# Mutational analysis of a nanobody designed against a GGDEF domain protein

The target was a diguanylate cyclase (GGDEF) domain-containing protein from Pseudomonadota: MAGHDPLTGLPNRTLLRERLEKKLALGNGNKRSALLCLDLDHFRHANDTLGHAVGDLLLKPVTDRLKTCLGESDSIARLGGDEFIVIQEEVQTKERAAALAQRLVNAIGETFVVEGQPVQIGVSIGIAIAPDDGETADAVLKNADTALYKAKTDGRGTYCFFEPAMDAGIPKLTG

The starting binder was a nanobody (VHH): DVQLVESGGGLVQPGGSLRLSCAASESIAWFAFMAWYRQGPGEQRELVAVINSGGRTDYADSVKGRFTISRDNAKNMVYLLMSNLRPEDTAVYYCNRYDKTPWGQGTQVTVSS

The two are predicted to dock like this:
């Protein structure tokens, strides 16, 4: 199963980039997609508390729950660790992408039970609109990744849309 | 999936310089932030430098003015040029995307006192 994540069965990074690049190469300015970069919040804490094997056990229920929020035309990939990408098709307005992002945040914020133990995690989401926020797969992905960082600094458990002003942003290392 | 391999560490005298390299197995062009971290003996890993996709940088106060991070997206490389090294810079240095796992083996920098 080349192109798929062995833990979740989802498309991997390579397959995702290939599909996104093909979509962008067809160059249809009338059709827009939302690219949602997802990072699970507090996943490392769950791994530390329950052990790494149990952390892997959490990823499958997380995957299943994420899928319940998606429409038939939407797709999802796992890039590794606690990172997922969702592509929402035919996004006529930003409000459609925001609604999906909010559903994902709400769904992942609900408690999981792993080996009889309640586990509380969240998800932070960065959103870029293709092709508006980039005409190549790398550009759209980079802009969604930048927005994801913003969602994390805004307190996690939320979503942010990419805005051009974010390109100058950088994590601050001094306190 | 993306493999990041650090190299360029070694033993150096105080005041000396080293250039660390980080080779990525895939394109880093879409990574918004790349970073260098270090972990000294008995210490927690700390973030020392970060660079965004456009080349803007920031540094921890302890290394500001002495270290320079750079990235070459075309070659899938990230670098850390370290100047005026001090014994307290002794650590294992790690390259990664900002705030991501897993960690590589790192590269040992030892500044002899």
């Amino acid at each position: 199963m080349a192109g798929h994540d062995p833990l979740t069965g989802l498309p991997n990074r390579t397959l995702l980039r290939e599909r996104l690049e093909k979509k962008l190469a067809l160059g249809n300015g009338n059709k827009r997609s939302a690219l949602l970069c997802l990072d699970l919040d507090h996943f490392r804490h769950a791994n530390d508390t329950l052990g790494h094997a149990v952390g892997d056990l959490l990823l499958k229920p997380v995957t299943d729950r994420l899928k319940t929020c998606l429409g038939e035309s939407d797709s999802i990939a796992r890039l590794g660790g606690d990172e997922f990408i969702v592509i929402q098709e035919e996004v006529q307005t930003k409000e459609r992408a925001a609604a999906l992002a909010q559903r994902l945040v709400n769904a992942i914020g609900e408690t999981f039970v792993v080996e009889g133990q309640p586990v509380q995690i969240g998800v932070s989401i960065g959103i870029a609109i293709a092709p508006d926020d980039g005409e190549t797969a790398d550009a759209v992905l980079k802009n969604a990744d930048t927005a994801l960082y913003k969602a994390k600094t805004d307190g996690r458990g939320t979503y942010c849309f990419f805005e051009p002003a974010m390109d100058a942003g950088i994590p601050k290392l001094t306190g | 999936d993306v493999q990041l391999v650090e190299s360029g560490g070694g033993l150096v005298q105080p005041g000396g310089s080293l250039r660390l390299s980080c080779a990525a197995s895939e394109s880093i062009a879409w990574f918004a932030f790349m970073a260098w971290y270090r972990q000294g003996p008995g210490e927690q890993r700390e973030l020392v430098a970060v660079i965004n996709s456009g080349g803007r940088t920031d540094y921890a106060d302890s290394v500001k003015g002495r270290f320079t991070i750079s990235r070459d997206n075309a070659k899938n490389m990230v670098y850390l040029l370290m100047s005026n090294l001090r014994p307290e810079d002794t650590a294992v240095y790690y390259c990664n995307r900002y705030d991501k796992t897993p960690w590589g083996q790192g590269t040992q920098v030892t500044v002899s006192s």

The site comprised a helical face of the target (D138, L141, K142, D145, T146 and Y149), neighbouring R13 and L79, an acidic patch (D39 and E83), and a C-terminal stretch presenting nonpolar I170, P171 and L173. Residues are numbered sequentially along each chain, not by an antibody scheme. All structures and binding effects were computed, not measured. Each mutant was built from and compared with the baseline, the best design up to that point.

## 1. V50W + T101Y

Binder V50 in CDR2 lay against target I170, P171 and L173, and T101 in CDR3 against target R44. The mutant was strongly disfavored by the calculation. It yielded no reliable complex, possibly because tryptophan crowded the target loop, although neither mutation was tested alone.

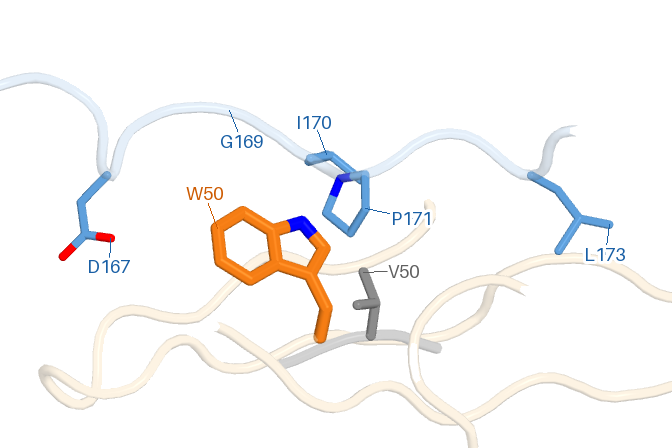
V50W near target I170, P171 and L173, with the old side chain gray, the new one orange and target residues blue. Only one of the repeated predictions is pictured each time, with dashes for its possible hydrogen bonds; a bond that most other predictions lack is treated as absent in the text.

## 2. I51L + T57L

Both CDR2 residues only grazed target I170. Replacing them brought a large predicted loss and left the binding mode uncertain. Such marginal contacts did not explain the result; the residues may instead have supported the shape of CDR2.

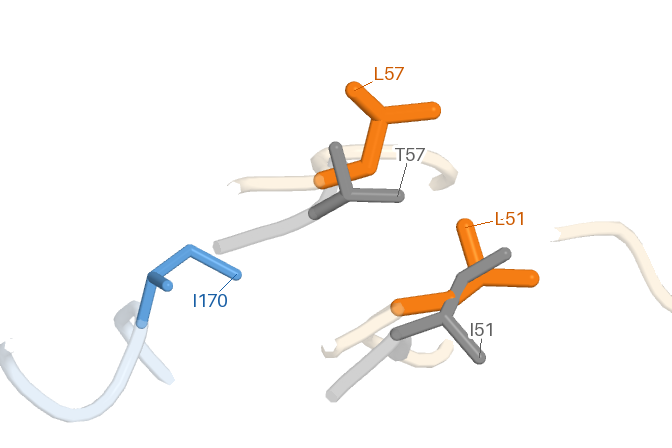
I51L and T57L near target I170.

## 3. R56I + D58I

In CDR2, R56 hydrogen-bonded to the backbone of target A168, touched I170 and sat near the like-charged K172. Binder D58 contacted target L173 and hydrogen-bonded to its backbone. The mutant was predicted to bind more tightly and became the baseline.

Both isoleucines rested on target I170, as did binder Y98, and the backbones of binder R97 and Y98 gained hydrogen bonds to target Y149. Binder L47 and V50 lost contact with target L173, and V50 also with P171. Nonpolar cover for I170 and relief of charge repulsion probably outweighed the lost interactions.

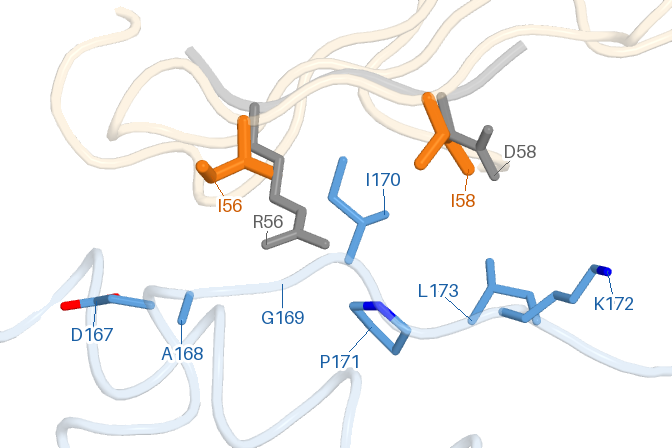
R56I and D58I beside target residues D167 to L173.

## 4. A32H

A32 in CDR1 sat against target D145 and T146, its backbone hydrogen-bonded to D145. With histidine, the modelled interaction became much weaker, and the nanobody could not be placed with confidence. This close approach to the helix probably left room for only a small side chain.

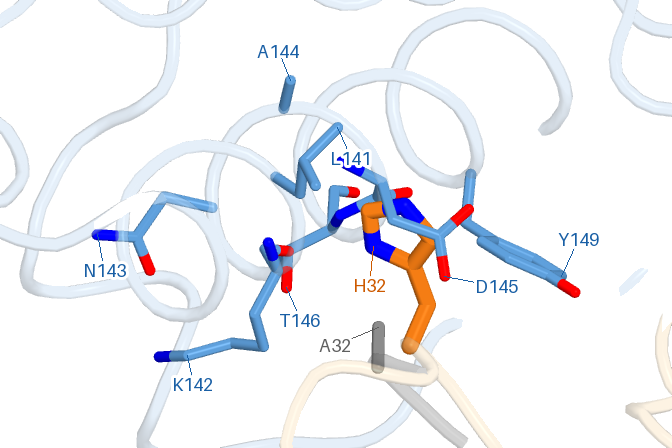
A32H overlaid on the baseline pose, near target K142, D145, T146 and Y149.

## 5. F33I + I58M

F33 in CDR1 bridged target Y149, I170 and P171, while binder I58 touched I170. The pair badly underperformed in silico, giving no dependable complex. Losing the ring between helix and loop was a plausible cause, though methionine may have contributed.

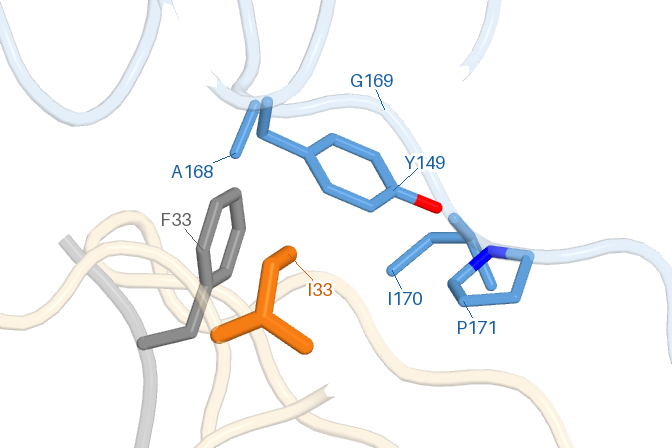
F33I near target Y149, I170 and P171.

## 6. S53N + R97P

S53 in CDR2 touched target K142. R97 in CDR3, although near target R13, formed salt bridges with E83 and D145 and a backbone hydrogen bond to Y149. A large predicted loss followed, with no well-defined pose. Proline lacks both the charge and the backbone NH of arginine, which may have mattered, but its effect was not isolated.

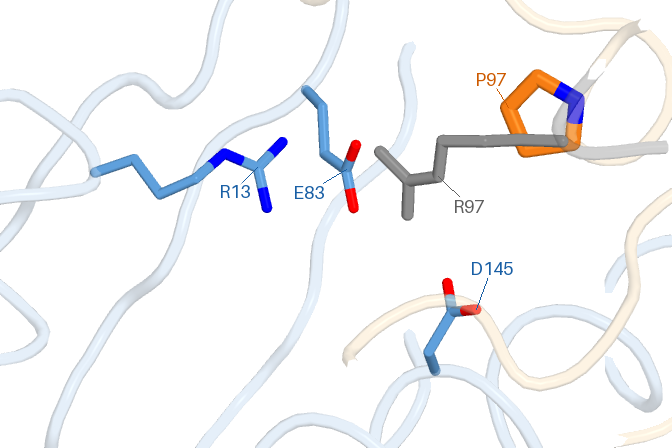
R97P near target R13, E83 and D145.

## 7. W30Y + T57V

W30 in CDR1 spread across target R13, L79, D138, L141 and K142, whereas binder T57 merely brushed target I170. The mutant was predicted to bind far more weakly. No trustworthy pose emerged, so a smaller ring at position 30 and a lost hydroxyl at 57 both remained possible causes.

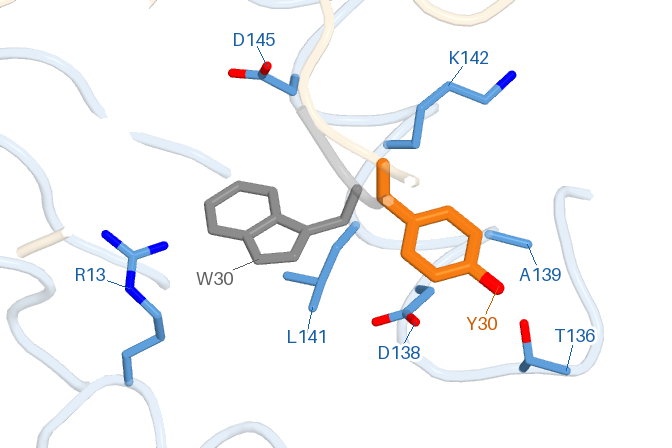
W30Y overlaid on the baseline pose, near target R13, D138, L141 and K142.

## 8. F33Y

Binder F33 contacted target Y149, I170 and P171. Tyrosine was favored by the calculation and carried forward. It kept the same partners, while binder A32 gained contact with target Y149 and binder T101 with target R44; binder Y98 lost its backbone hydrogen bond to Y149. No hydrogen bond from the new hydroxyl to the target was seen, so the benefit may have come from subtly adjusted packing.

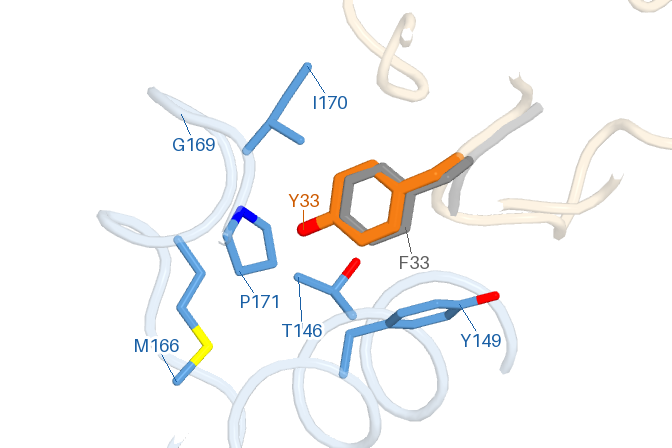
F33Y among target T146, Y149, M166, I170 and P171.

## 9. E26L + Y33E

In CDR1, E26 formed a salt bridge with target R13, and Y33 lay against target Y149, I170 and P171. The modelled interaction weakened sharply, and the binding mode was unresolved. Removing an ion pair and placing a carboxylate against nonpolar residues could each have been costly.

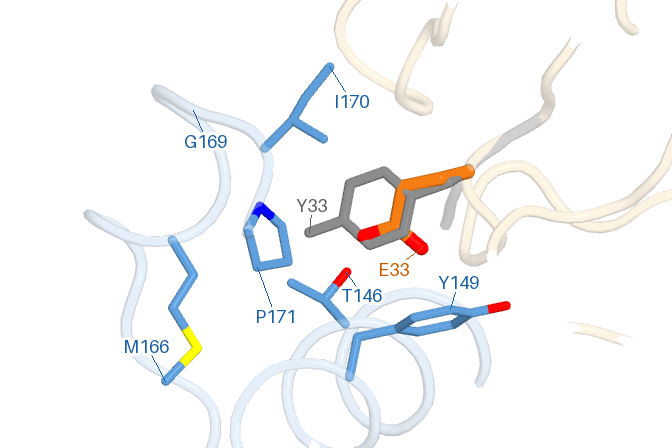
Y33E overlaid on the baseline pose, near target Y149, I170 and P171.

## 10. F31Y + D99G

F31 in CDR1 made only glancing contact with target R13, K142 and D145. D99 in CDR3, originally paired with target R156, by now just skimmed L173. The mutant outperformed the baseline in silico and replaced it.

Y31 remained peripheral, G99 had no persistent target partner, and binder A32 lost contact with target Y149. The contacts did not explain the gain. Removing a negative charge or letting CDR3 relax might have helped, but the two mutations were not separated.

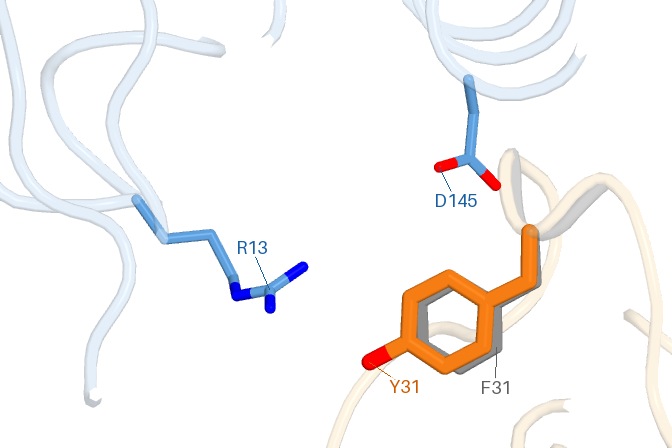
F31Y near target R13 and D145.

## 11. Y31K

Binder Y31 lay at the fringe of target R13, K142 and D145. Lysine produced a large predicted loss, despite forming a salt bridge with target E83. Among other shifts, binder K100 exchanged its bridge to target D145 for one to D82, and the backbone hydrogen bond to target Y149 passed from binder R97 to Y98. The added cation may have disturbed a charge network already served by CDR3.

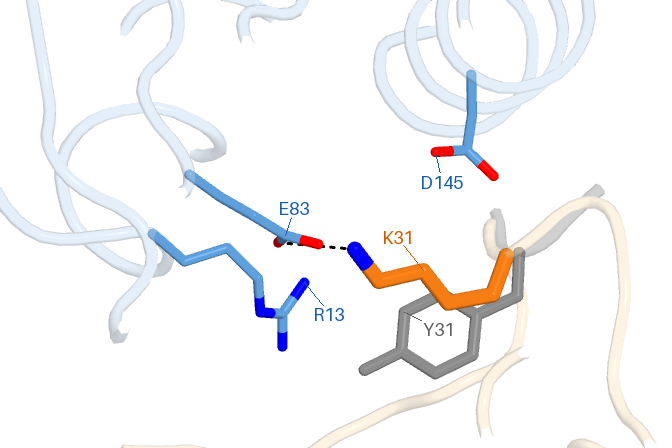
Y31K near target R13, E83 and D145.

## 12. Y33W + Y98V

Binder Y33 and Y98 both contacted target Y149 and I170. Y33 also touched target P171, while Y98 hydrogen-bonded to the P171 backbone and reached L173. The calculation heavily disfavored the mutant and gave no reliable pose. Enlarging one ring while removing the other probably spoiled their shared fit.

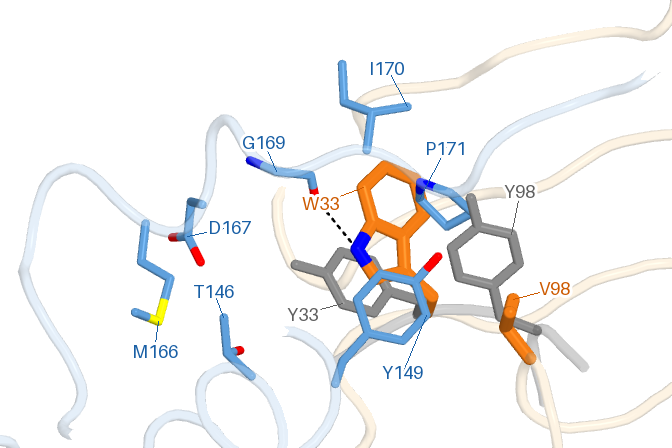
Y33W and Y98V near target Y149, I170 and P171.

## 13. V50L + R97F

Binder V50 touched target I170, and R97 paired with target E83 and D145 while its backbone bonded to Y149. Predicted binding was far weaker, with no settled orientation. As with proline, loss of the positive charge at 97 was a likely factor, although extra bulk at 50 could also have interfered.

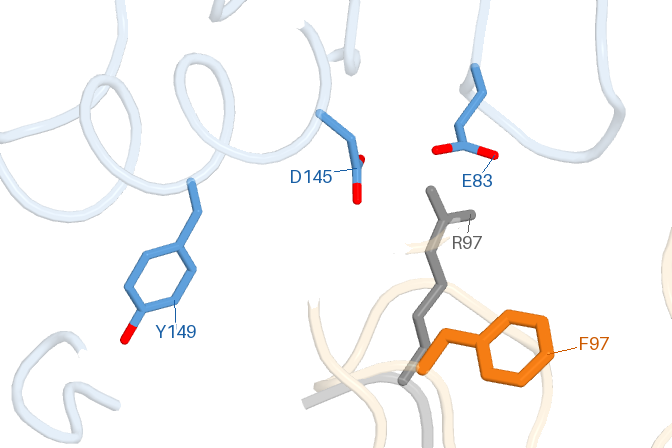
R97F near target E83, D145 and Y149.

## 14. W30Y + Y33F

Binder W30 covered target L79, D138, L141, K142 and D145, and Y33 met target Y149, I170 and P171. The mutant underperformed in silico. Y30 hydrogen-bonded to target R13 but no longer reached L79 or D145, while F33 kept the tyrosine's partners and added target T146. Reversing the favorable F33Y mutation probably contributed, and the new hydrogen bond may not have repaid the loss of the broad indole.

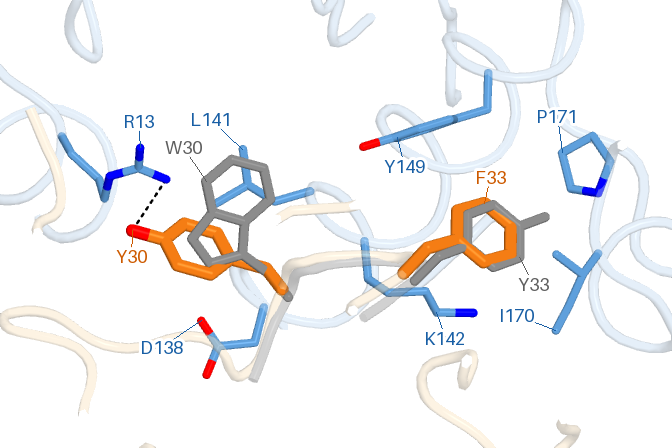
W30Y and Y33F near target R13, L141, K142, Y149 and I170.

## 15. Y33S

Binder Y33 linked target Y149 in the helix to I170 and P171 in the loop. Serine alone made the modelled interaction much weaker and the pose uncertain. A hydroxyl without the ring was apparently insufficient, consistent with the isoleucine and glutamate mutants.

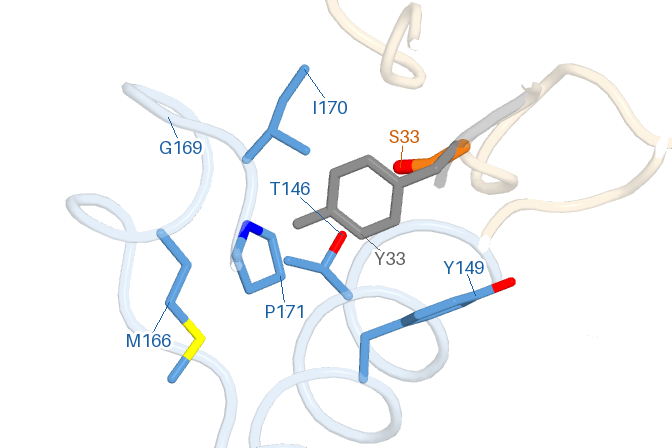
Y33S overlaid on the baseline pose, near target Y149, I170 and P171.

## 16. Y98W

Binder Y98 rested on target Y149, I170 and L173 and hydrogen-bonded to the P171 backbone. The mutant was predicted to bind more weakly. W98 touched all these residues and bonded to Y149 through its backbone, but lacked the P171 hydrogen bond. Binder R97 lost its bond to target Y149, and K100 its bridge to target D145, suggesting that the larger ring unsettled CDR3.

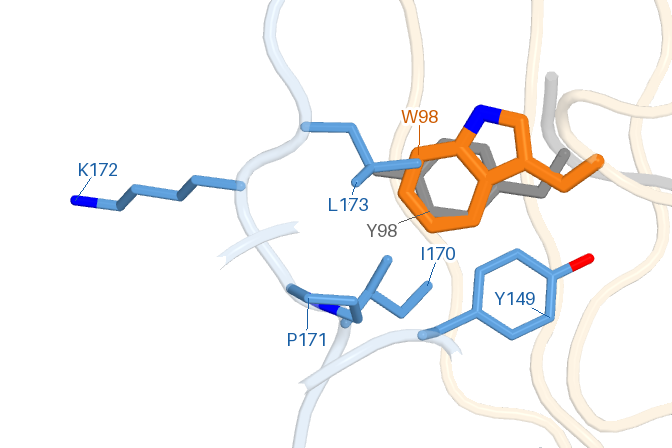
Y98W beside target Y149 and I170 to L173.

## 17. S27G

S27 in CDR1 had no lasting contact with the target. Glycine was strongly disfavored by the calculation, although its backbone hydrogen-bonded to target R13. The contacts offered no explanation; greater flexibility may have made CDR1 harder to hold in shape.

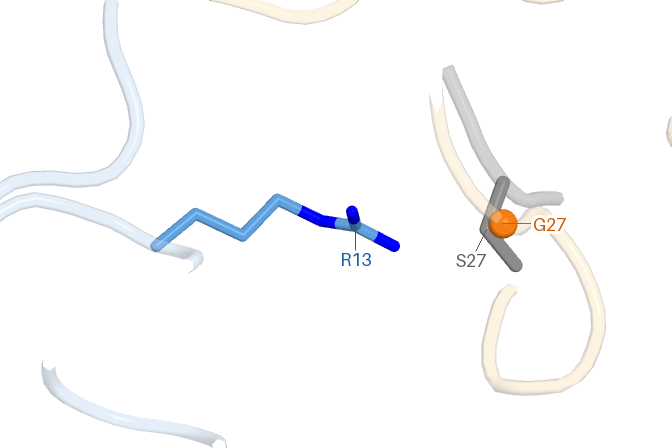
S27G near target R13.

## Final design and preferences of the target

The best design was mutant 10, which carried F31Y + F33Y + R56I + D58I + D99G and was predicted to bind far more tightly than the starting nanobody: DVQLVESGGGLVQPGGSLRLSCAASESIAWYAYMAWYRQGPGEQRELVAVINSGGITIYADSVKGRFTISRDNAKNMVYLLMSNLRPEDTAVYYCNRYGKTPWGQGTQVTVSS

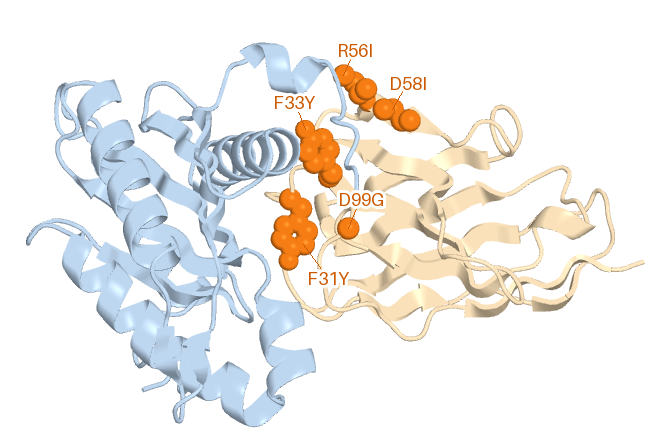
The final complex, with the target pale blue, the binder pale orange and side chains that differ from the start as orange spheres.

The predictions favored a binder that held the target's helical face and C-terminal loop together with well-fitted aromatic residues. These were tryptophan at binder position 30, against target L79, L141 and K142, and tyrosines at 33 and 98, around target Y149, I170 and P171. A small alanine at binder position 32 suited the close approach to the helix, while isoleucines at 56 and 58, alongside V50, gave target I170 nonpolar cover. Binder R97 and K100 supplied positive charge to the acidic group of target D39, E83 and D145, although R97 was changed only in double mutants and K100 never.

The calculations disfavored bulk at binder position 32, loss of the ring at 33, a larger ring at 98, lysine at 31 and glycine at 27. Double mutants that enlarged V50 or replaced T57 or R97 also fared poorly. A new salt bridge or hydrogen bond did not by itself ensure a predicted gain, and residues with little target contact were not necessarily free to change.